# A helical minibinder against an RNAP delta factor

A tryptophan lies in the acidic tail of the RNAP delta factor from Carboxydocella, just short of the end of the chain studied here. With a largely helical surface nearby, it formed the site addressed by a 93-residue minibinder.

Target sequence: MAKYSYAELAYRILREAQRPLPVRQLLEQVVAEQQKNEGQLKGSLPQLMASAYTEINLDQRFVHLGEGLWSIRELVGTRTTPDDSWDI

Starting binder: EEEEEEEEEEAEEEEEEFSEEARRYIRELKKLFRKLYKKYKKKLGDKRLERVAKRKLSNHMEFYREEGFLPEPEAIRIFRRLLKKIRRKVAKR

Predicted starting complex, target first:
Amino acid sequence: MAKYSYAELAYRILREAQRPLPVRQLLEQVVAEQQKNEGQLKGSLPQLMASAYTEINLDQRFVHLGEGLWSIRELVGTRTTPDDSWDI
Amino acid sequence: EEEEEEEEEEAEEEEEEFSEEARRYIRELKKLFRKLYKKYKKKLGDKRLERVAKRKLSNHMEFYREEGFLPEPEAIRIFRRLLKKIRRKVAKR
């Protein structure tokens, strides 16, 4: 049983990095960390990365800064890209 | 609901039309749409729900295309099908 979701791992990775990461790099690290925590995961690496992206894409703690760069609201504040704002 | 039966019929049609690899990514896109709709169907008005869903699906589709997970024609066909499904579900609310 996984102790952390993909979204929780992504949050920790971005907080530790203290900078935005390209989505590919973020997803690779998330899957690698989950495999380290849980052993071999079911599915191919591309499919696991897609599943992790699904969680990140739906989680409001993450901000897409454009050009495939992702960060967290904790690091960038409330004046981030409108694409991740639900207020419009 | 009836949507589960419809999704099974679509999967059967997709099995005939798309490769196994493409079908895996189709299932992931459908999962994204289902979770997004479930999360926001009571929180957002029709127009905003459709806009958010289009944006989130587009982000995922760009990732699939950039990574080579889906051939370009299949990605476009899948995206159009999901957009049509969004409009249908919004109309039923």
């Amino acid at each position: 049983m996984a102790k952390y979701s993909y979204a929780e791992l992504a949050y920790r990775i971005l907080r530790e990095a203290q900078r935005p990461l390209p989505v590919r790099q973020l997803l690779e690290q998330v899957v690698a960390e989950q495999q380290k925590n849980e052993g071999q995961l079911k599915g191919s690496l591309p499919q696991l990365m897609a599943s992790a992206y699904t969680e990140i894409n739906l989680d409001q703690r993450f901000v897409h800064l454009g050009e495939g760069l992702w960060s967290i609201r904790e690091l960038v504040g409330t004046r981030t890209t409108p694409d991740d704002s639900w207020d419009i | 609901e009836e949507e589960e039966e419809e999704e099974e019929e679509e999967a059967e049609e997709e099995e005939e039309e798309f490769s196994e690899e493409a079908r895996r990514y189709i299932r992931e896109l459908k999962k994204l749409f289902r979770k997004l709709y479930k999360k926001y169907k009571k929180k957002l008005g029709d127009k905003r729900l459709e806009r958010v869903a289009k944006r989130k699906l587009s982000n995922h589709m760009e990732f699939y295309r950039e990574e080579g997970f889906l051939p370009e024609p299949e990605a476009i066909r899948i995206f159009r099908r999901l957009l049509k499904k969004i409009r249908r579900k919004v109309a039923k609310r």

Nothing was measured at the bench: all structures and outcomes were computed predictions.

The binder's second helix lay along target P46, A50, T54 and L58. Its third ran from the tail, at target W86, past Y53 to a patch around V23 and L27. Each mutant was made from the best design so far, the incumbent, and compared with it. All changes were in the binder.

## Mutant 1: F69→M

The F69→M variant was predicted to bind the target far worse. In the incumbent, this loop phenylalanine rested on target P46, whereas the mutant could not be placed reliably. Aromatic rings stack well against proline, and flexible methionine probably made a poor substitute.

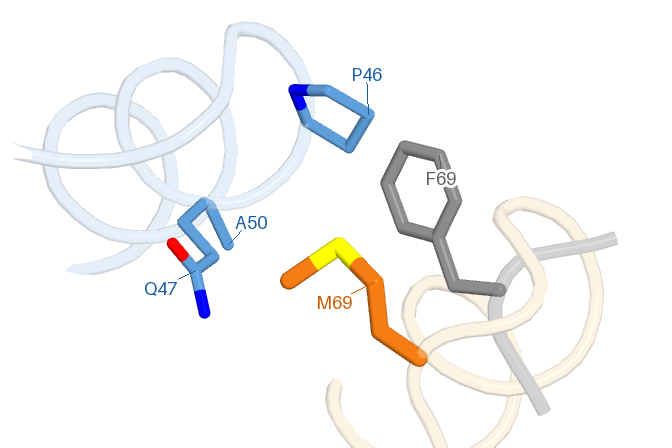
Binder F69→M near target P46, Q47 and A50, with the old side chain gray, the new one orange and target residues blue. These views use one predicted model apiece and draw its polar contacts as dashes; the text goes by what most predictions agree on, which may be fewer bonds.

## Mutant 2: K31→L

Once K31→L was introduced, the modelled interaction remained about as strong. The lysine, in the second helix, had only grazed target S51, and leucine found no lasting partner. Nearby hydrogen bonds rearranged, but the position seemed peripheral, and the change was not kept.

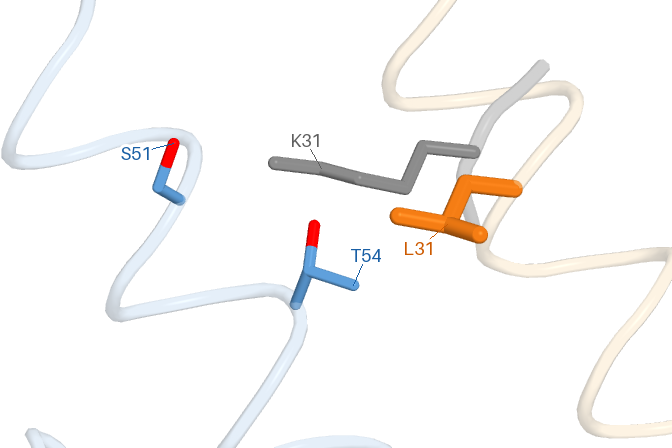
Binder K31→L beside target S51 and T54.

## Mutant 3: E28→S + H60→L

Predicted binding strength for E28→S + H60→L fell far below the incumbent's, and no dependable complex emerged. Binder E28, in the second helix, had hydrogen-bonded to target S51 and T54. Binder H60, in the third, had also bonded to T54 while lying against A50 and Y53. Serine is short and leucine's side chain cannot hydrogen-bond, so either could have disrupted this polar cluster.

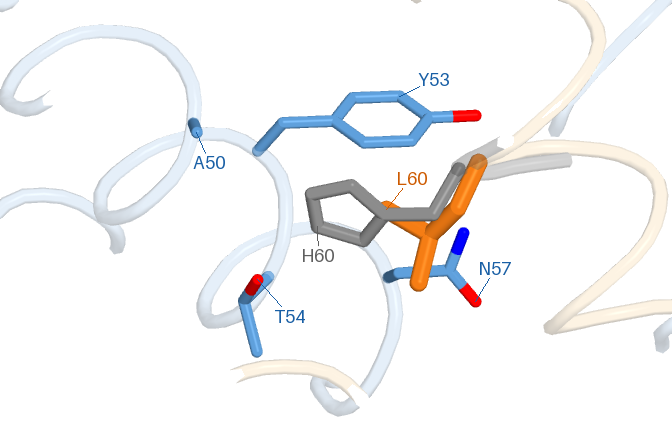
Binder H60→L among target A50, Y53, T54 and N57.

## Mutant 4: F63→R

F63→R, in the binder's third helix, strongly disfavored binding in the prediction. The phenylalanine had nestled among target V23, L27, M49 and Y53. With arginine the binding mode became uncertain, plausibly because a charged group is costly to bury among hydrophobic side chains.

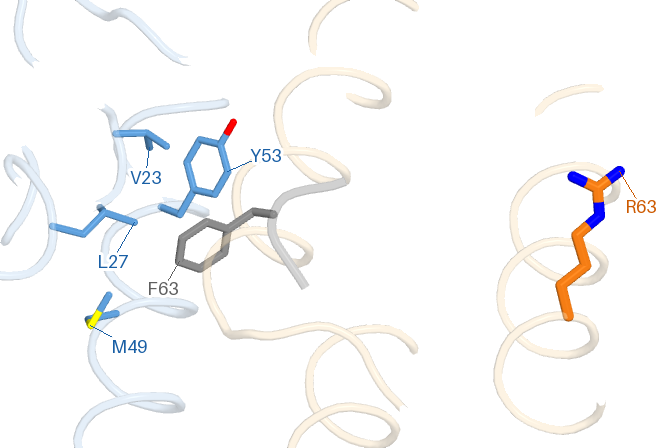
Binder F63→R near target V23, L27, M49 and Y53, with the variant superimposed on the earlier design's pose.

## Mutant 5: F63→L

The F63→L variant was expected to be a worse binder than the incumbent. It too lacked a reliable placement, although the penalty was smaller than with arginine. Hydrophobicity alone seemed insufficient: the patch apparently needed the breadth of a ring as well.

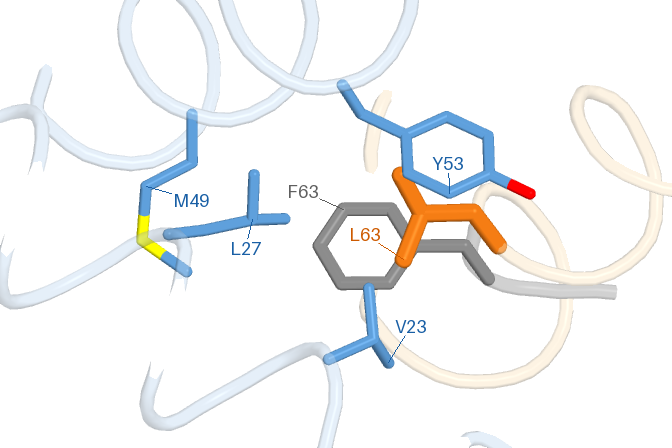
Binder F63→L against target V23, L27, M49 and Y53.

## Mutant 6: R55→Q

The R55→Q variant probably bound worse, according to the computation. From the third helix, arginine had lain against target D83 and hydrogen-bonded to its backbone. Glutamine gave no trustworthy arrangement. Being shorter and neutral, it may have lacked both the reach and the attraction to hold an acidic tail.

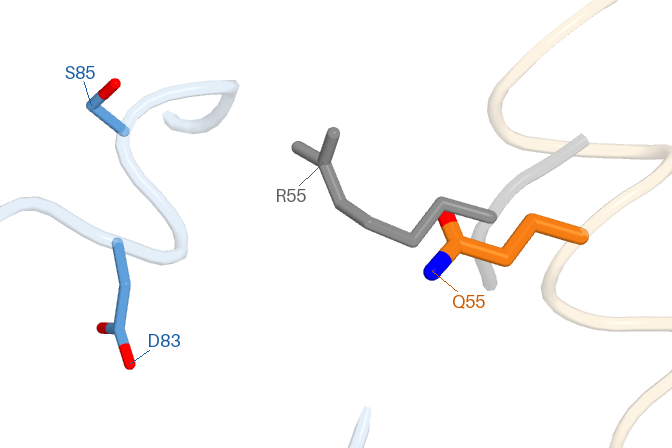
Binder R55→Q near target D83 and S85.

## Mutant 7: K35→F + E67→W

With K35→F + E67→W in place, the predicted interaction weakened sharply. Binder K35 had leaned on target L58 from the second helix, and binder E67 had formed a salt bridge with target R24 from the third. The mutant's position on the target was unresolved. Tryptophan could not preserve the charge pair, but this mutant alone could not apportion the loss.

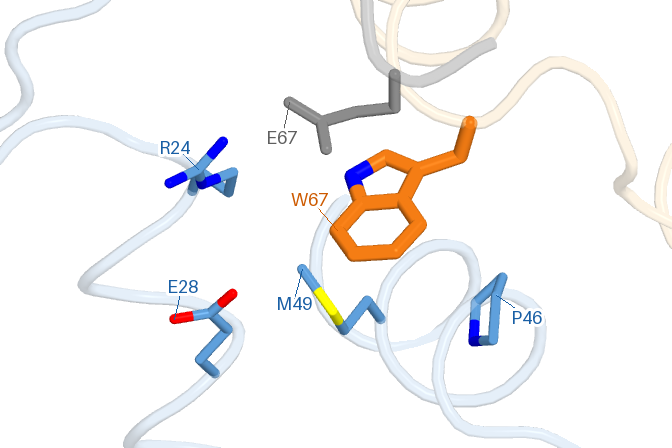
Binder E67→W near target R24, E28, P46 and M49.

## Mutant 8: E28→K

Computed binding strength for E28→K was lower than the incumbent's, with no convincing docked structure. Glutamate had touched target A50 and accepted hydrogen bonds from S51 and T54. Lysine's amino group can only donate, which may have suited that pair of hydroxyls less well.

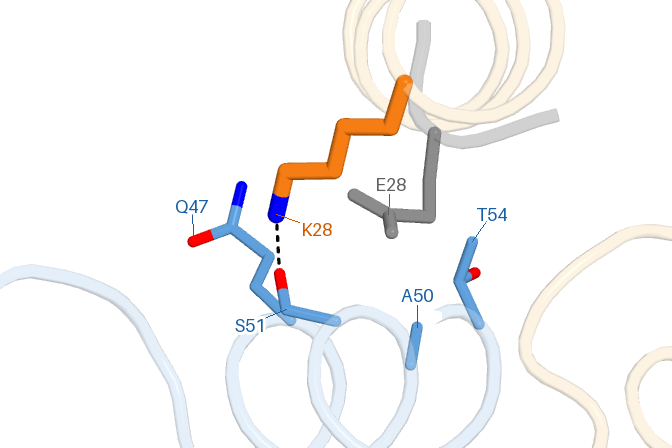
Binder E28→K facing target Q47, A50, S51 and T54.

## Mutant 9: F69→Y

F69→Y had an essentially neutral influence on predicted binding. Tyrosine sat on target P46 as phenylalanine had. Set beside the methionine result, this suggested that the ring mattered and an added hydroxyl was merely tolerated. The incumbent kept F69.

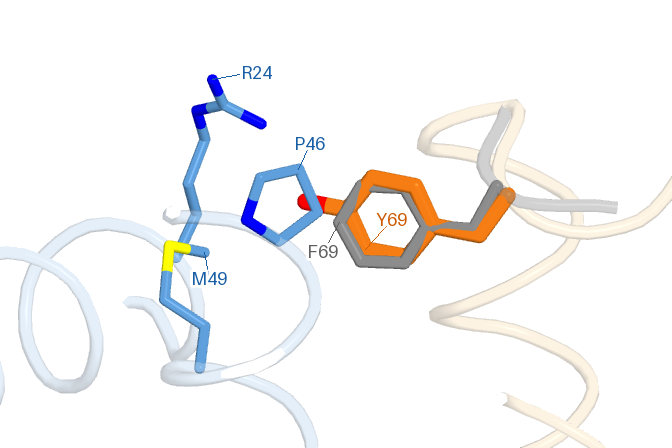
Binder F69→Y near target R24, P46 and M49.

## Mutant 10: K35→F

The K35→F variant was modelled as a poorer binder than the incumbent. Lysine had packed against target L58, but phenylalanine left the complex ill-defined, and the contacts did not reveal why. The loss was milder than in mutant 7, implying that E67→W had carried a cost of its own there.

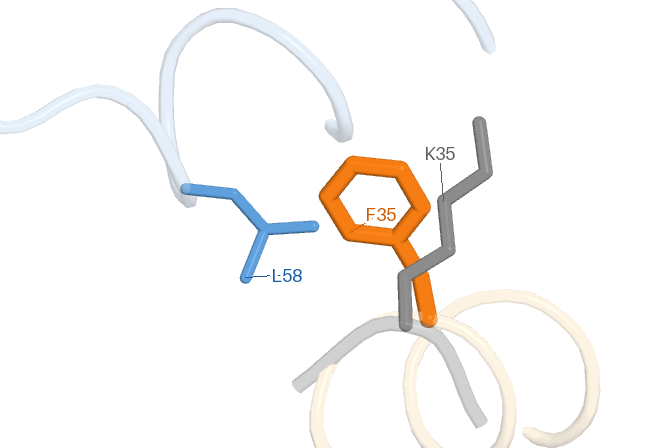
Binder K35→F next to target L58.

## Mutant 11: H60→Q

The H60→Q variant was predicted to bind far better. Histidine had packed against target A50 and Y53 and hydrogen-bonded to T54. Glutamine kept the Y53 contact and bonded to both T54 and N57. Its flexible amide, at once donor and acceptor, probably fitted these polar partners better than a rigid ring.

Nearby, binder L32 gained contact with target N57, and target M49 passed from binder F63 to F69. This mutant became the incumbent.

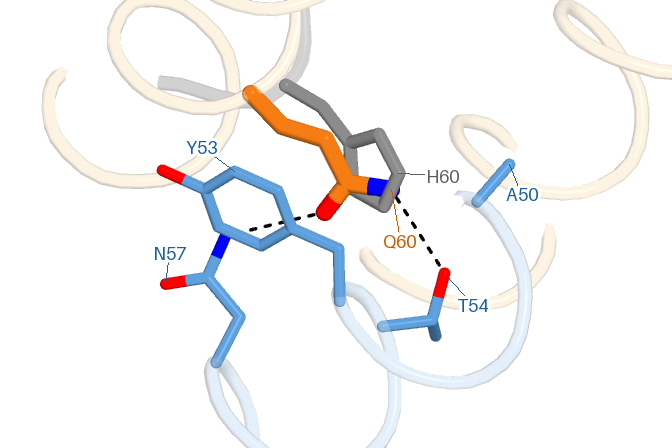
Binder H60→Q among target A50, Y53, T54 and N57.

## Mutant 12: Y25→H

Once Y25→H was introduced, the computed interaction weakened greatly. Tyrosine, in the second helix, had covered target P46 and A50, whereas histidine scarcely reached A50. The binder shifted, its E28 lost packing against target A50 and S51, and its Y40 lost a hydrogen bond to target Q60. New polar contacts elsewhere did not compensate. The larger ring had apparently helped to seat the whole helix.

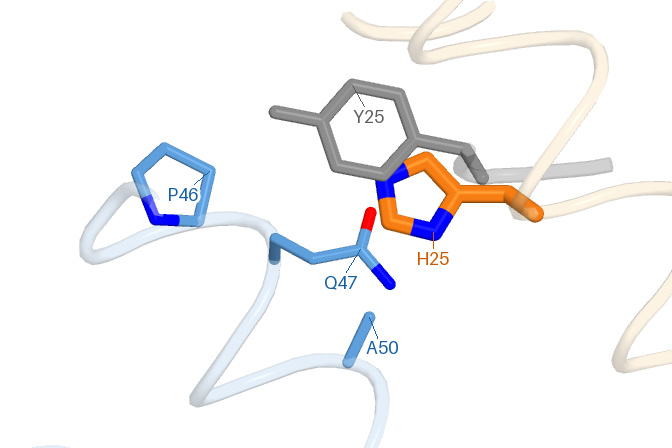
Binder Y25→H near target P46, Q47 and A50.

## Mutant 13: V52→F

Predicted binding strength for V52→F was about level with the incumbent's. Valine, in the third helix, had only brushed target D87, while phenylalanine packed against W86. The added contact brought no evident benefit, and valine stayed.

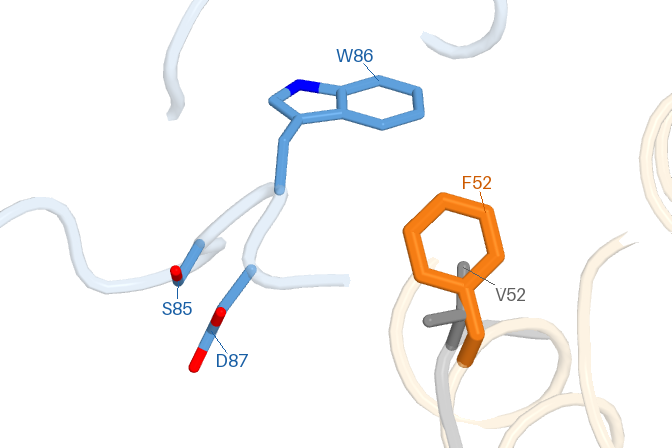
Binder V52→F beside target S85, W86 and D87.

## Mutant 14: V52→L + R81→A

V52→L + R81→A favored binding in the model. Leucine reached both target W86 and I88, and binder R48, R55 and K56 made new contacts along the tail. Position 81, in the fourth helix, had no persistent target contact before or after. Leucine was thus the likelier cause, though neither change was tested alone. Both passed into the new incumbent.

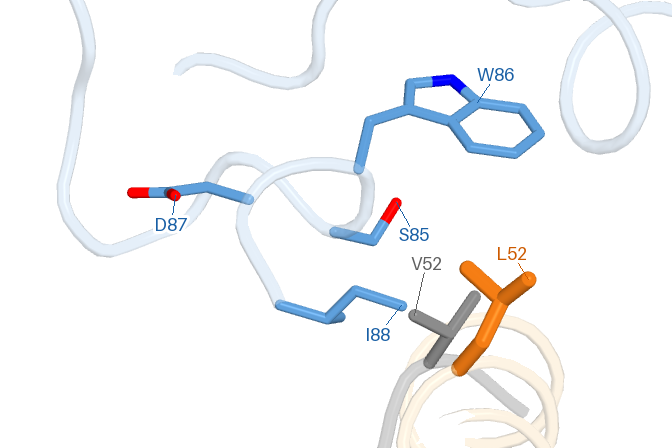
Binder V52→L beside target S85, W86, D87 and I88.

## Mutant 15: K56→R + E67→D

The K56→R + E67→D variant was expected to be a much worse binder than the incumbent. In the third helix, arginine retained lysine's packing on target N57 and W86, but lost its hydrogen bonds to S85 and the N57 backbone. Aspartate preserved the salt bridge to target R24. Binder R48 and R55 also lost bonds to the tail's backbone. These losses pointed toward position 56 without isolating it; conserving both charges was not enough.

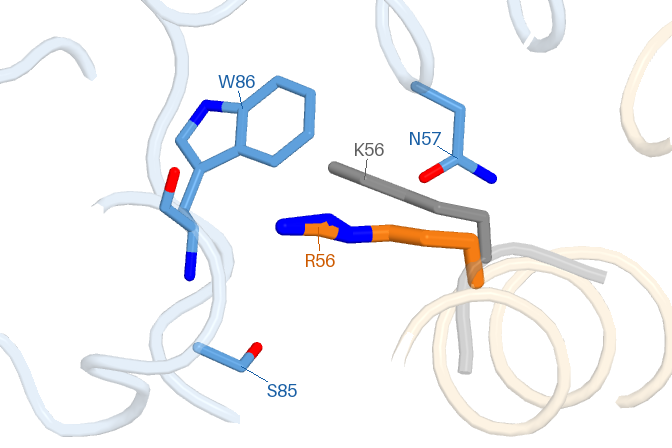
Binder K56→R near target N57, S85 and W86.

## Mutant 16: L52→I

The L52→I variant was computed to bind far worse. Isoleucine still met target W86 but no longer I88. Binder R55 lost contacts with target S85 and D87, and binder Q60 lost a hydrogen bond to the backbone of target A50. Like valine, isoleucine branches close to the main chain, a shape that may have served the tail less well than leucine's.

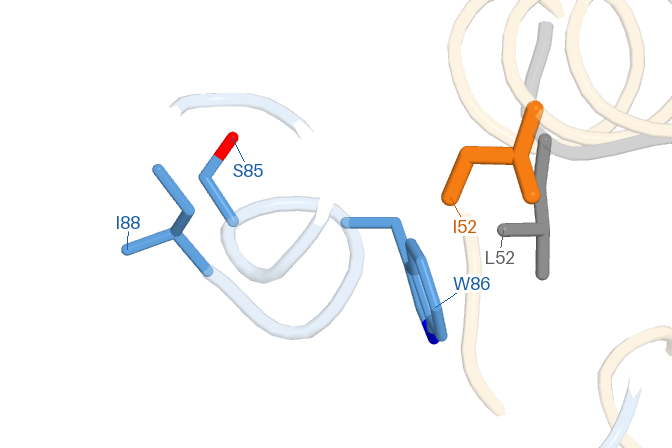
Binder L52→I beside target S85, W86 and I88.

## Mutant 17: L52→F

With L52→F, the predicted interaction weakened. Phenylalanine touched target S85 and I88 but gave up W86, which also lost contact with binder Y40. Of the side chains tried here, only leucine had engaged W86 and I88 together, suggesting that shape counted for more than bulk.

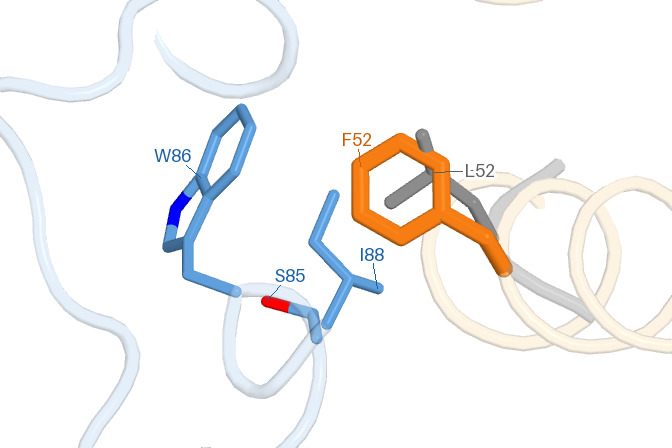
Binder L52→F beside target S85, W86 and I88.

## Mutant 18: N59→L

Binding strength for N59→L was predicted to exceed the incumbent's. In the third helix, asparagine had contributed only a main-chain hydrogen bond to target Y53. Leucine kept that bond and added packing against H64 and W70 on the target's strands, probably by covering their rings with a nonpolar surface. Binder L36 also gained contact with target W86. The change was retained.

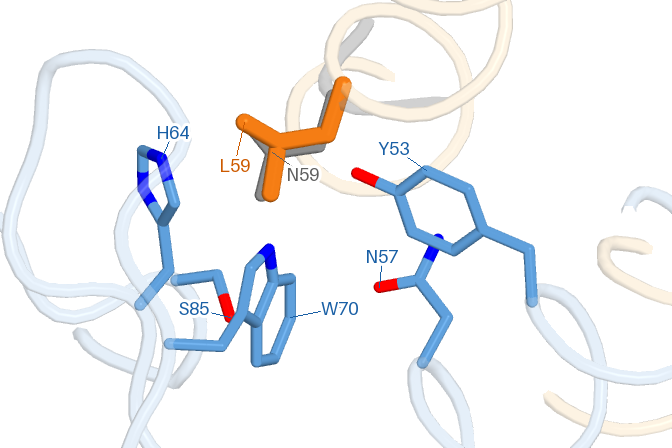
Binder N59→L near target Y53, N57, H64, W70 and S85.

## What the predictions favored

The best design was mutant 18, carrying V52→L + N59→L + H60→Q + R81→A. It was predicted to bind far better than the starting design, through a confidently modelled interface.

Final binder: EEEEEEEEEEAEEEEEEFSEEARRYIRELKKLFRKLYKKYKKKLGDKRLERLAKRKLSLQMEFYREEGFLPEPEAIRIFRALLKKIRRKVAKR

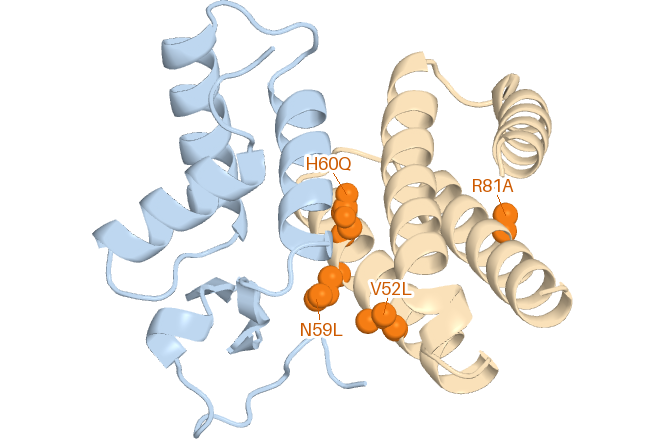
The final complex, with the target pale blue, the binder pale orange and side chains that differ from the start as orange spheres.

The predictions favored large aromatic rings at binder positions 25 and 69 around target P46, and phenylalanine at 63 against target V23, L27 and Y53. The polar center, target S51, T54 and N57, was best met by glutamate at binder position 28 and glutamine at 60. Leucine suited position 52, beside target W86, and position 59, over target H64 and W70.

They also favored keeping binder K35 on target L58 and binder R55 at the acidic tail. On less direct evidence, the same held for binder K56 at target N57 and S85, and binder E67 opposite target R24.

The changes to avoid were shrinking or removing the aromatic rings, placing charge in the hydrophobic patch, reversing the charge at binder position 28, and putting isoleucine or phenylalanine in place of leucine at 52.